The binder covered a mostly helical surface on a Fido domain-containing protein from Lentilactobacillus. That surface combined a hydrophobic patch, built from aliphatic side chains, a methionine and two phenylalanines, with acidic, basic and glutamine side chains and a short stretch of strand and loop. All the structures and outcomes described here were computed, and none came from a measurement.

Target sequence: MNYLTKDDLIEINRLVIAAAQEGTVGVADPHGLETIVQQPSQQFFGREAYPNIWLKAAFLLQKITKKPVFFDGNKRTAFMATAFFLDLNNYSLKVSAQDGQDLVMETTLSADTEEQMVKIALFIKENSTLITR

Starting binder, a 65-residue minibinder with four helices: MSEELRRLREEYIREAEDVVRTSPSPRAREIAAFFIRALREQPEEYALLFLGGKAGEEEFAGWLE

A model of the two together, with the target as the first chain:
């Protein structure tokens, strides 16, 4: 399993902000960012907190969206970080622009719960395909 | 909207290509290469997920955050 680092998220944020030519690049909550990158691989008593790639991806989307750790571009950063995490682990997230927007907006408007994270994980799984190299 | 979106998409691809060509960080180049693939391999409207509502003022205002 290939995981994202803090520097990966910072670079993704920089790219989405630079592309829009609006907003401020940078980390508003460094502690929150560190927590977000550590959790997908976290284990308790030899058991993974997020035991499959779909829950790990859903965690990234939900937490970056709900707990904005960057000055700007948190939603775009959340989506692209999730997509890049899947790509690093040989999955391509294939959604229409409308479905991608709907996913992030539903995540924004819903409660920050593990029940909602499971719904996000199921959606990501249903819309991802294995990359053949 | 589609002309402005197309122009901005091309501008993003060009910016990411500059990172691939010039960045001293192999990981930053890898991330930029991923952005290029995502922008080229999906429908043109997919760029709205990266641009926010800049190209289309109408409905992606919340996306700009």
């Amino acid at each position: 399993m290939n995981y994202l680092t803090k520097d990966d998220l910072i670079e993704i944020n920089r790219l989405v902000i630079a592309a829009a030519q609006e907003g401020t690049v940078g980390v508003a909550d460094p502690h929150g960012l560190e927590t977000i990158v550590q959790q997908p691989s976290q284990q308790f008593f030899g058991r993974e907190a997020y035991p499959n790639i779909w829950l790990k991806a859903a965690f990234l989307l939900q937490k970056i969206t709900k707990k904005p750790v960057f000055f700007d571009g948190n939603k775009r950063t959340a989506f692209m970080a999730t997509a890049f995490f899947l790509d690093l682990n040989n999955y391509s997230l294939k959604v229409s622009a409308q479905d991608g927007q709907d996913l992030v907006m539903e995540t924004t408007l819903s409660a920050d719960t593990e029940e909602q994270m499971v719904k996000i994980a199921l959606f990501i799984k249903e819309n991802s395909t294995l990359i053949t190299r | 909207m589609s002309e402005e979106l197309r122009r901005l998409r091309e501008e993003y691809i060009r910016e990411a290509e500059d990172v691939v060509r010039t960045s001293p960080s192999p990981r930053a180049r890898e991330i930029a290469a991923f952005f290029i693939r995502a922008l080229r391999e999906q429908p043109e409207e997919y760029a709205l997920l990266f641009l926010g509502g800049k190209a289309g003022e109408e409905e992606f205002a919340g996306w700009l955050e």

The first mutant was Leu64Trp, in binder helix 4, where the leucine only grazed target Arg76. Compared with the start, it produced equivalent predicted binding and was not kept. The indole reached target Arg76, Gln101 and Val104, but binder Leu49 lost Gln101, so gain and loss may have cancelled.

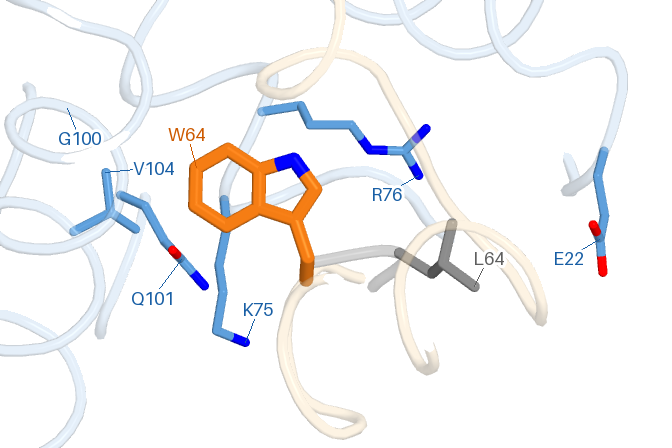
Leu64Trp, with the old side chain in gray, the new one in orange and target residues including Arg76, Gln101 and Val104 in blue. Only one of the repeated predictions is pictured each time, with dashes for its possible hydrogen bonds; some don't hold up in repeat predictions, and the text doesn't count them.

Trp63Leu replaced the neighboring tryptophan, which lay against target Gln101 and Val104. When modeled, it appeared to enhance binding, and it was carried forward. Leucine kept both partners and added target Lys75 and a hydrogen bond from its backbone to Arg76. Elsewhere, binder Tyr12 gained a hydrogen bond to the backbone of target Leu15, and the backbone of binder Glu59 one to Gln101. The smaller side chain perhaps let this version of the binder settle more closely.

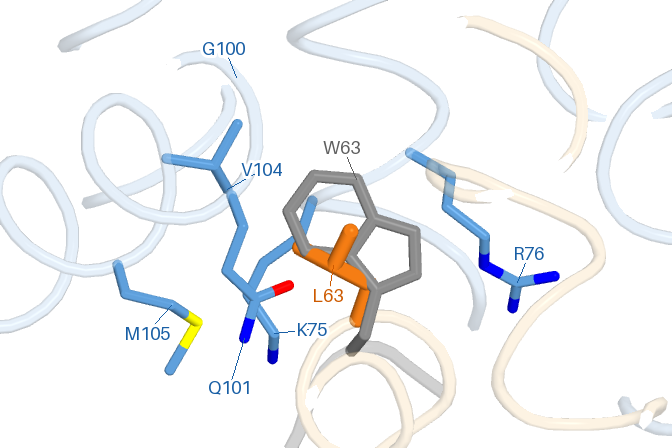
Trp63Leu beside target Lys75, Arg76, Gln101 and Val104.

In helix 2, Ile31Leu altered a residue resting on target Asp8, Glu11 and Phe84. Placed in the best design so far, it seemed strongly unfavorable to predicted binding. Leucine traded Asp8 for target Ile12 and Leu15, while binder helix 1 lost two links, from its Glu11 to target Gln21 and from its Tyr12 to target Leu15. Since the side chains are isomers, shape was the likely issue.

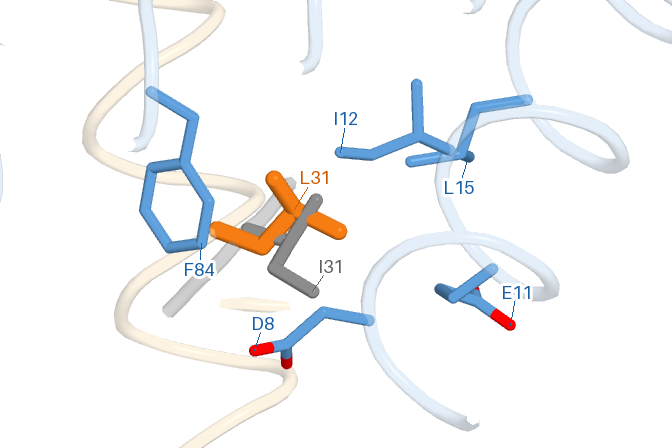
Ile31Leu among target Asp8, Glu11, Ile12, Leu15 and Phe84.

Arg27Leu removed a helix 2 arginine that formed a salt bridge with target Asp8 and lay along Phe84 and Leu88. It produced far looser predicted binding than the best design so far. The leucine ended up against target Asp7, Asp8 and Glu11, an acidic cluster presumably much better served by a positive charge.

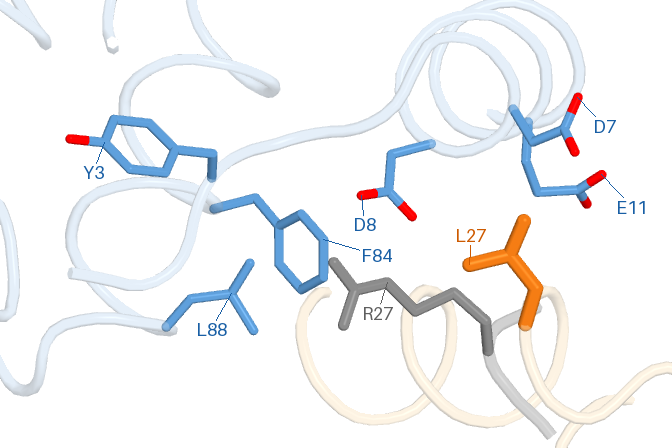
Arg27Leu with target Asp7, Asp8, Glu11, Phe84 and Leu88.

Phe35Tyr added a hydroxyl to a helix 2 ring nestled among target Ile12, Leu15, Val16 and Met80. In the model this appeared to impair binding. Tyrosine retained only Leu15 and Met80, probably because burying a hydroxyl among nonpolar side chains is costly.

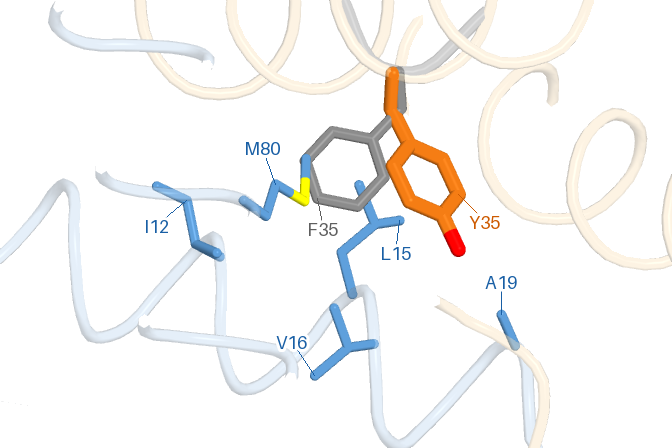
Phe35Tyr against target Ile12, Leu15, Val16 and Met80.

Ile31Gly stripped away the side chain that met target Asp8, Glu11 and Phe84, and it seemed highly unfavorable to computed binding. Glycine scarcely reached Phe84, and binder Leu51 and Lys54 came away from target Ala19 and Ala20. Lost packing and a more flexible helix could both have contributed.

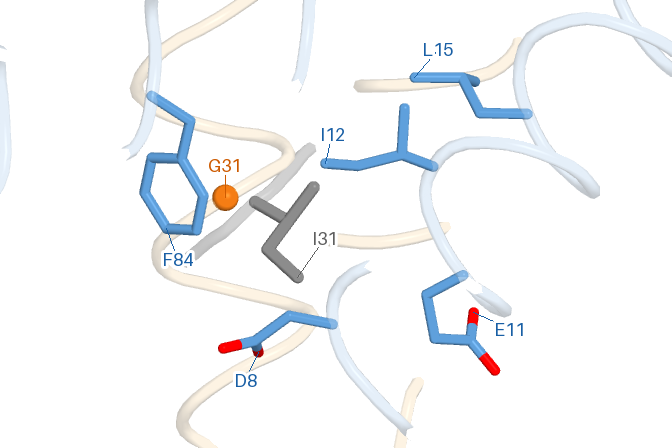
Ile31Gly near target Asp8, Glu11 and Phe84.

In helix 3, Leu49Arg changed a residue touching target Phe79, Ala97 and Gly100. Relative to the best design so far, it gave looser predicted binding. Arginine reached target Gln101 and hydrogen-bonded to the Gly100 backbone, but lost Ala97. That bond may not have repaid the cost of putting a charge in a largely nonpolar spot.

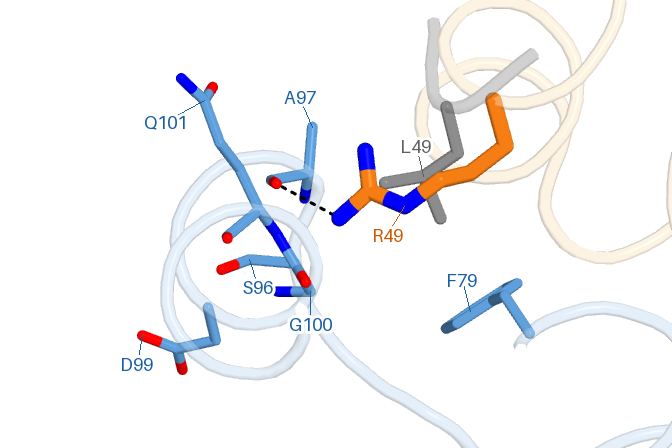
Leu49Arg beside target Phe79, Ala97, Gly100 and Gln101.

Gln42Leu fell in a binder loop, where glutamine brushed the target from Ser92 to Val95. As modeled, it appeared to weaken binding. Leucine found no lasting contact, and binder Leu49 slipped off target Ala97. This stretch of strand and loop may prefer a neighbor able to form hydrogen bonds.

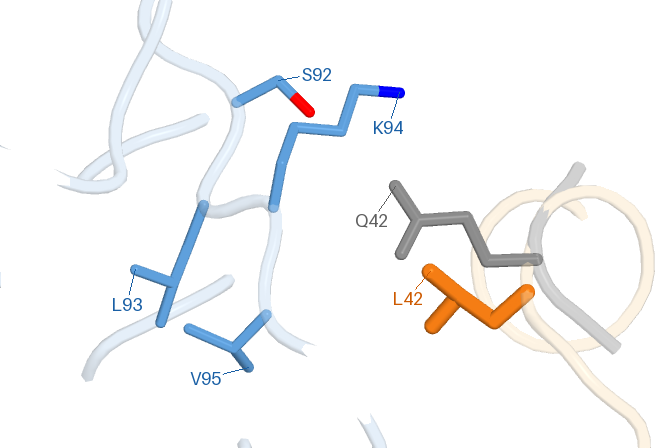
Gln42Leu alongside target Ser92, Leu93, Lys94 and Val95.

Next came Glu11Ala+Ile31His+Glu45Met. Binder Glu11 had hydrogen-bonded to target Gln21, Ile31 had sat on target Asp8, Glu11 and Phe84, and Glu45 had skimmed target Ala97. The combination seemed unfavorable to predicted binding. Ala11 made no stable contact, His31 kept the isoleucine's partners and hydrogen-bonded to Asp8, and Met45 spread over target Phe79 and Val95 through Ala97. Binder Tyr12 also lost Leu15, and Arg27 its packing against Asp8. The losses evidently outweighed the gains, but no single replacement could be blamed.

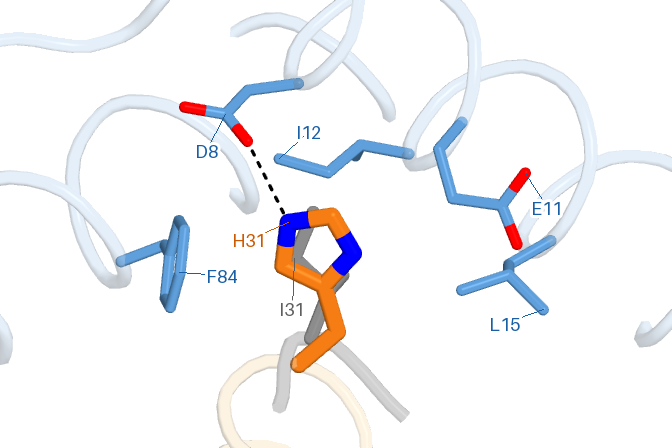
Ile31His among target Asp8, Glu11 and Phe84.

Ala28Phe+Phe34Leu+Phe35Leu reworked helix 2. Ala28 had touched target Glu11, Phe34 had covered target Met80, Ala83, Phe84 and Asp87, and Phe35 had met target Ile12, Leu15, Val16 and Met80. Together they produced much looser predicted binding. The binder could not be placed reliably, so there were no new contacts to read. Shrinking both rings was a plausible cause, though the bulk added at 28 could also have mattered.

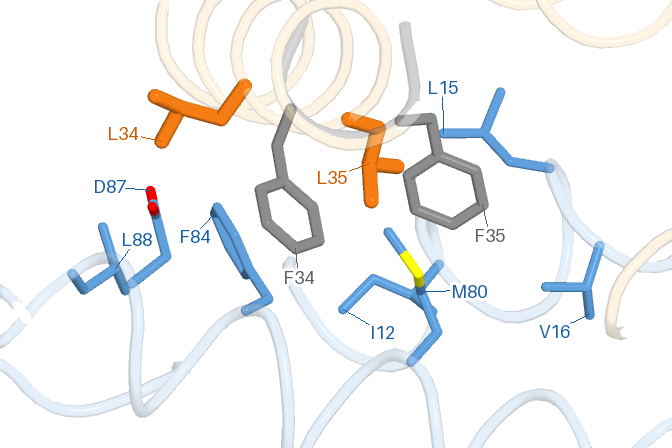
Phe34Leu and Phe35Leu with target Ile12, Leu15, Val16, Met80, Phe84 and Asp87.

Phe50Leu trimmed a helix 3 residue that by then contacted target Ala19, Arg76 and Met80. Modeled in the best design so far, it appeared to enhance binding greatly, and it was kept alongside Trp63Leu. Leucine itself touched only Met80, but binder Ile31 gained target Ile12 and binder Gln42 gained target Lys94. The ring may have been too bulky, holding other parts of the interface apart.

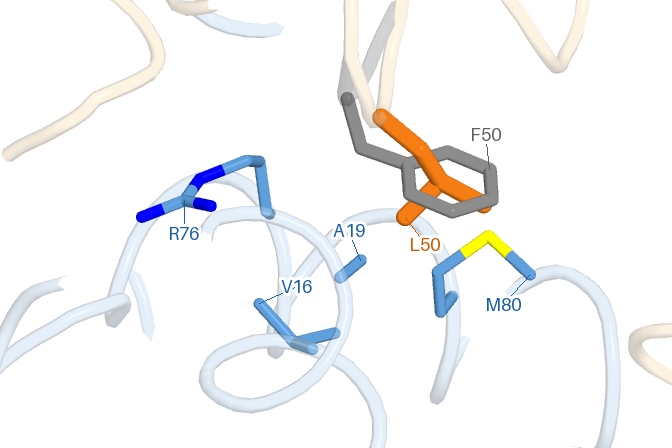
Phe50Leu beside target Val16, Ala19, Arg76 and Met80.

Leu63Trp then restored tryptophan where leucine touched target Lys75, Arg76, Gln101 and Val104 and bonded to Arg76 through its backbone. It seemed inconsequential for predicted binding, so leucine stayed. The indole held only Gln101, and the contacts did not explain why that cost nothing. Leucine's earlier advantage apparently depended on the surrounding sequence.

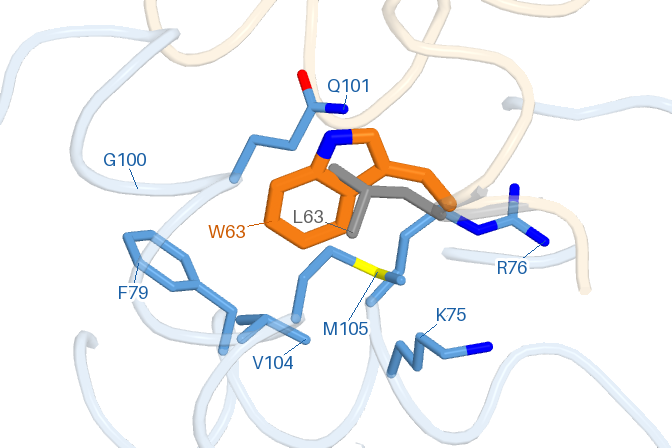
Leu63Trp with target Lys75, Arg76, Gln101 and Val104.

Ala28Val enlarged the helix 2 alanine lying against target Glu11. It gave predicted binding equivalent to that of the best design so far and was set aside. Valine touched the same glutamate and nothing more, suggesting that its extra methyl groups had little to bury.

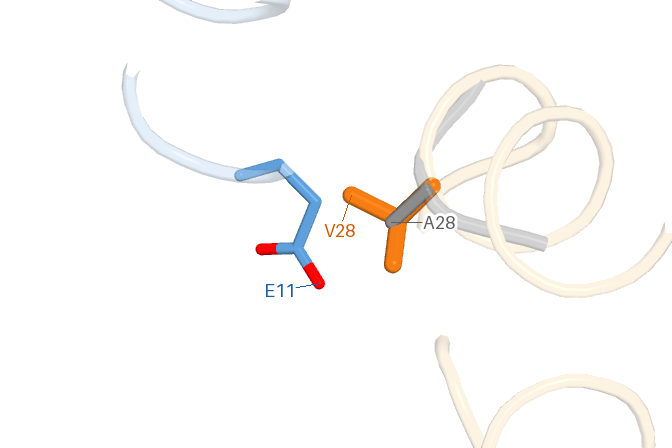
Ala28Val next to target Glu11.

Glu30Lys reversed the charge of a helix 2 residue leaning on target Phe84. In the model it appeared to leave binding unaffected, and glutamate was retained. Lysine leaned on target Leu88 instead. Neither formed a salt bridge with the target, which may be why the sign mattered little.

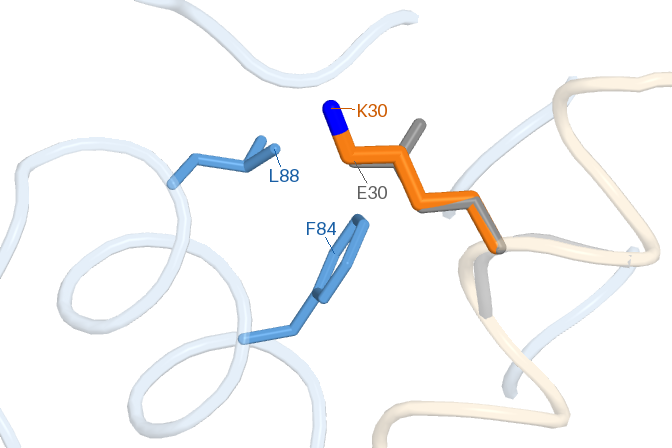
Glu30Lys near target Phe84 and Leu88.

Phe34Ser+Arg37Tyr+Tyr46Glu changed the ring covering target Met80, Ala83, Phe84 and Asp87, the arginine paired with Asp87, and the tyrosine lying on target Phe79 and Met80. The set seemed severely unfavorable to predicted binding, and no trustworthy arrangement of the complex emerged. Losing two aromatic contacts and a salt bridge at once was the likely reason, although their shares could not be separated.

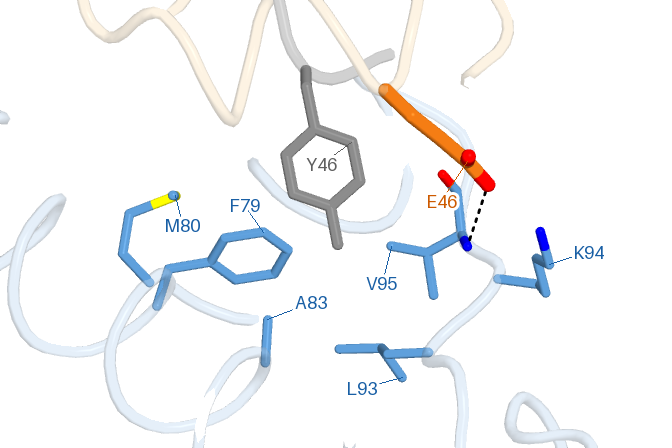
Tyr46Glu with target Phe79, Met80, Ala83 and Val95.

In Lys54Arg+Leu63Trp+Leu64His, the helix 3 lysine had touched target Ala20 and hydrogen-bonded to its backbone. Both leucines had bonded through their backbones to target Arg76, with Leu63 also lying against Lys75, Arg76, Gln101 and Val104. This mutant produced tighter predicted binding and became the best design so far. Arg54 hydrogen-bonded to target Gln21 and the Ala19 backbone, Trp63 added target Phe79 to the leucine's packing partners, and His64 kept its backbone bond while gaining packing and another hydrogen bond with Arg76. The added polar contacts plausibly helped, since Leu63Trp alone had been neutral, but the gain belonged to the three together.

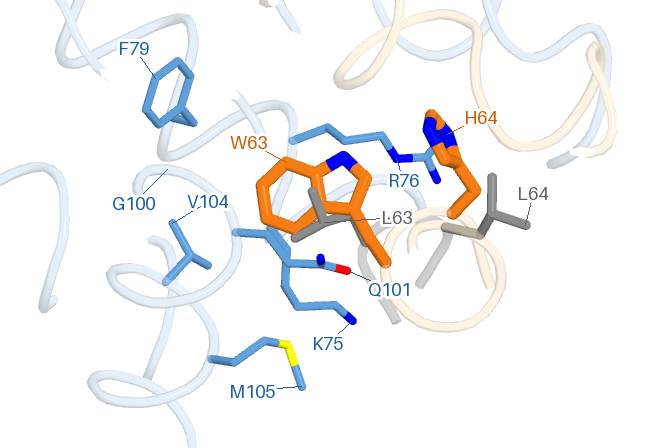
Leu63Trp and Leu64His against target Lys75, Arg76, Phe79, Gln101 and Val104.

Phe60Thr replaced a helix 4 ring resting on target Ala97 and Gln101. When modeled, it appeared to leave binding unchanged, and it was not adopted. Threonine hydrogen-bonded to target Gln98 and Gln101 and touched Met105, so polar contacts may have made up for the lost ring.

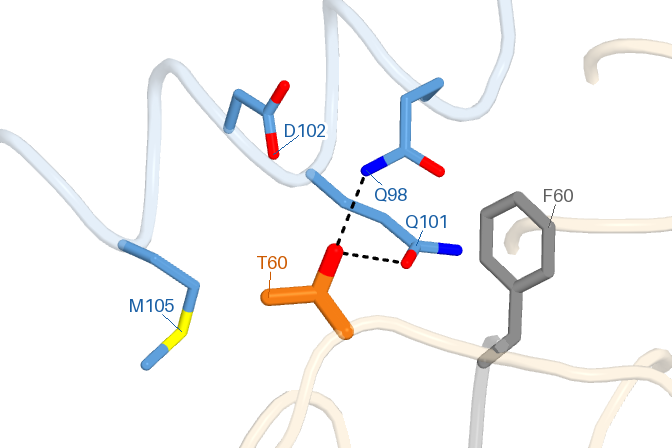
Phe60Thr, with the old binder laid onto the new pose, near target Gln98, Gln101 and Met105.

Arg54Tyr exchanged the arginine that lay over target Ala20 and Gln21 and bonded to Gln21 and the Ala19 backbone. In the best design so far, it seemed unfavorable to predicted binding. Tyrosine kept Ala20 and found a hydrogen bond to target Arg76, but both earlier bonds went, and binder Leu50 lost Ala19. A long, flexible donor probably suited the end of this target helix better than a rigid ring.

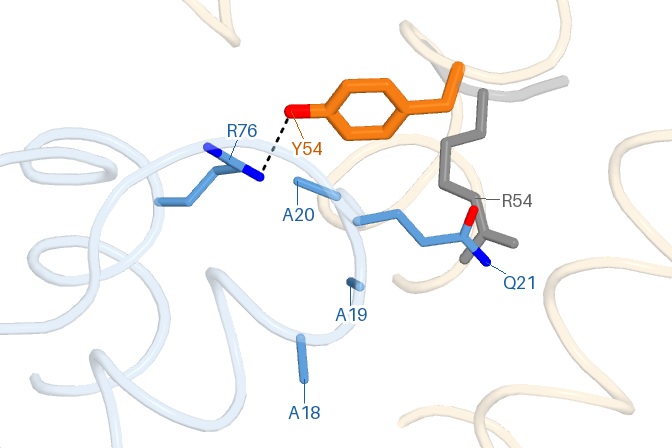
Arg54Tyr beside target Ala19, Ala20, Gln21 and Arg76.

Ala28Val was tried again in the newer sequence, where alanine still touched target Glu11. It produced equivalent predicted binding and was not kept. Valine again met only that glutamate, consistent with a site that tolerated a little more bulk without rewarding it.

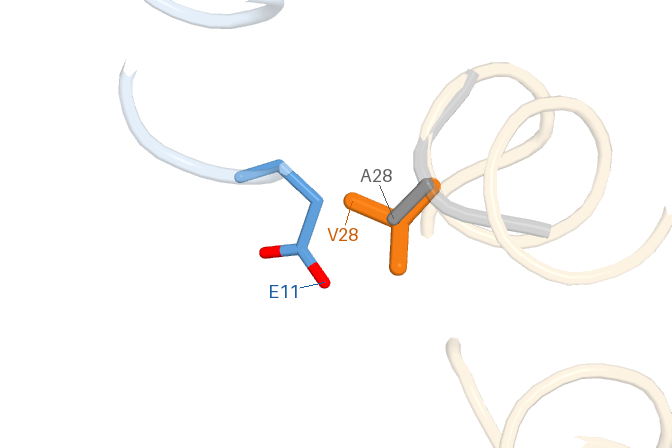
Ala28Val against target Glu11.

The best design overall was the start with Phe50Leu+Lys54Arg+Leu64His, position 63 having returned to tryptophan. It was predicted to bind far better than the start, with a confidently modeled interface.

Final sequence: MSEELRRLREEYIREAEDVVRTSPSPRAREIAAFFIRALREQPEEYALLLLGGRAGEEEFAGWHE

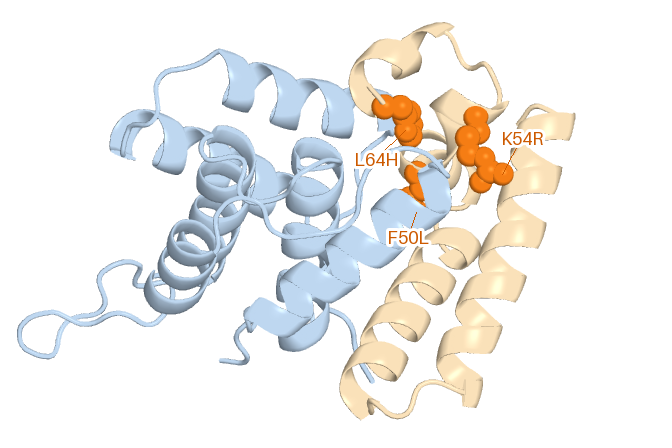
The whole final complex, with the target in pale blue, the binder in pale orange and the side chains that differ from the start as orange spheres.

Taken together, the predictions favored a binder whose helix 2 fitted the target's hydrophobic patch closely. That meant a beta-branched isoleucine at binder position 31, against target Asp8, Glu11 and Phe84, phenylalanine at 35 over target Ile12, Leu15, Val16 and Met80, and arginine at 27 to pair with target Asp8. Binder Phe34 and Tyr46, and the salt bridge from Arg37 to target Asp87, also looked worth keeping, though they were changed only in groups. In helix 3 the models favored leucine at 49, against target Phe79, and especially at 50, against target Met80. Around this core they favored hydrogen-bonding side chains: glutamine at 42 and, as part of one combination, arginine at 54 facing target Ala19 and Gln21 with histidine at 64 facing target Arg76.

Binder positions 28, 30 and 60 tolerated the single replacements tried, and 63 accepted leucine or tryptophan once Leu50 was present. What the predictions advised against in the binder was reshaping or removing the side chain at 31, adding a hydroxyl at 35 or a charge at 49, putting leucine at 27 or 42, and placing an aromatic ring at 50 or 54.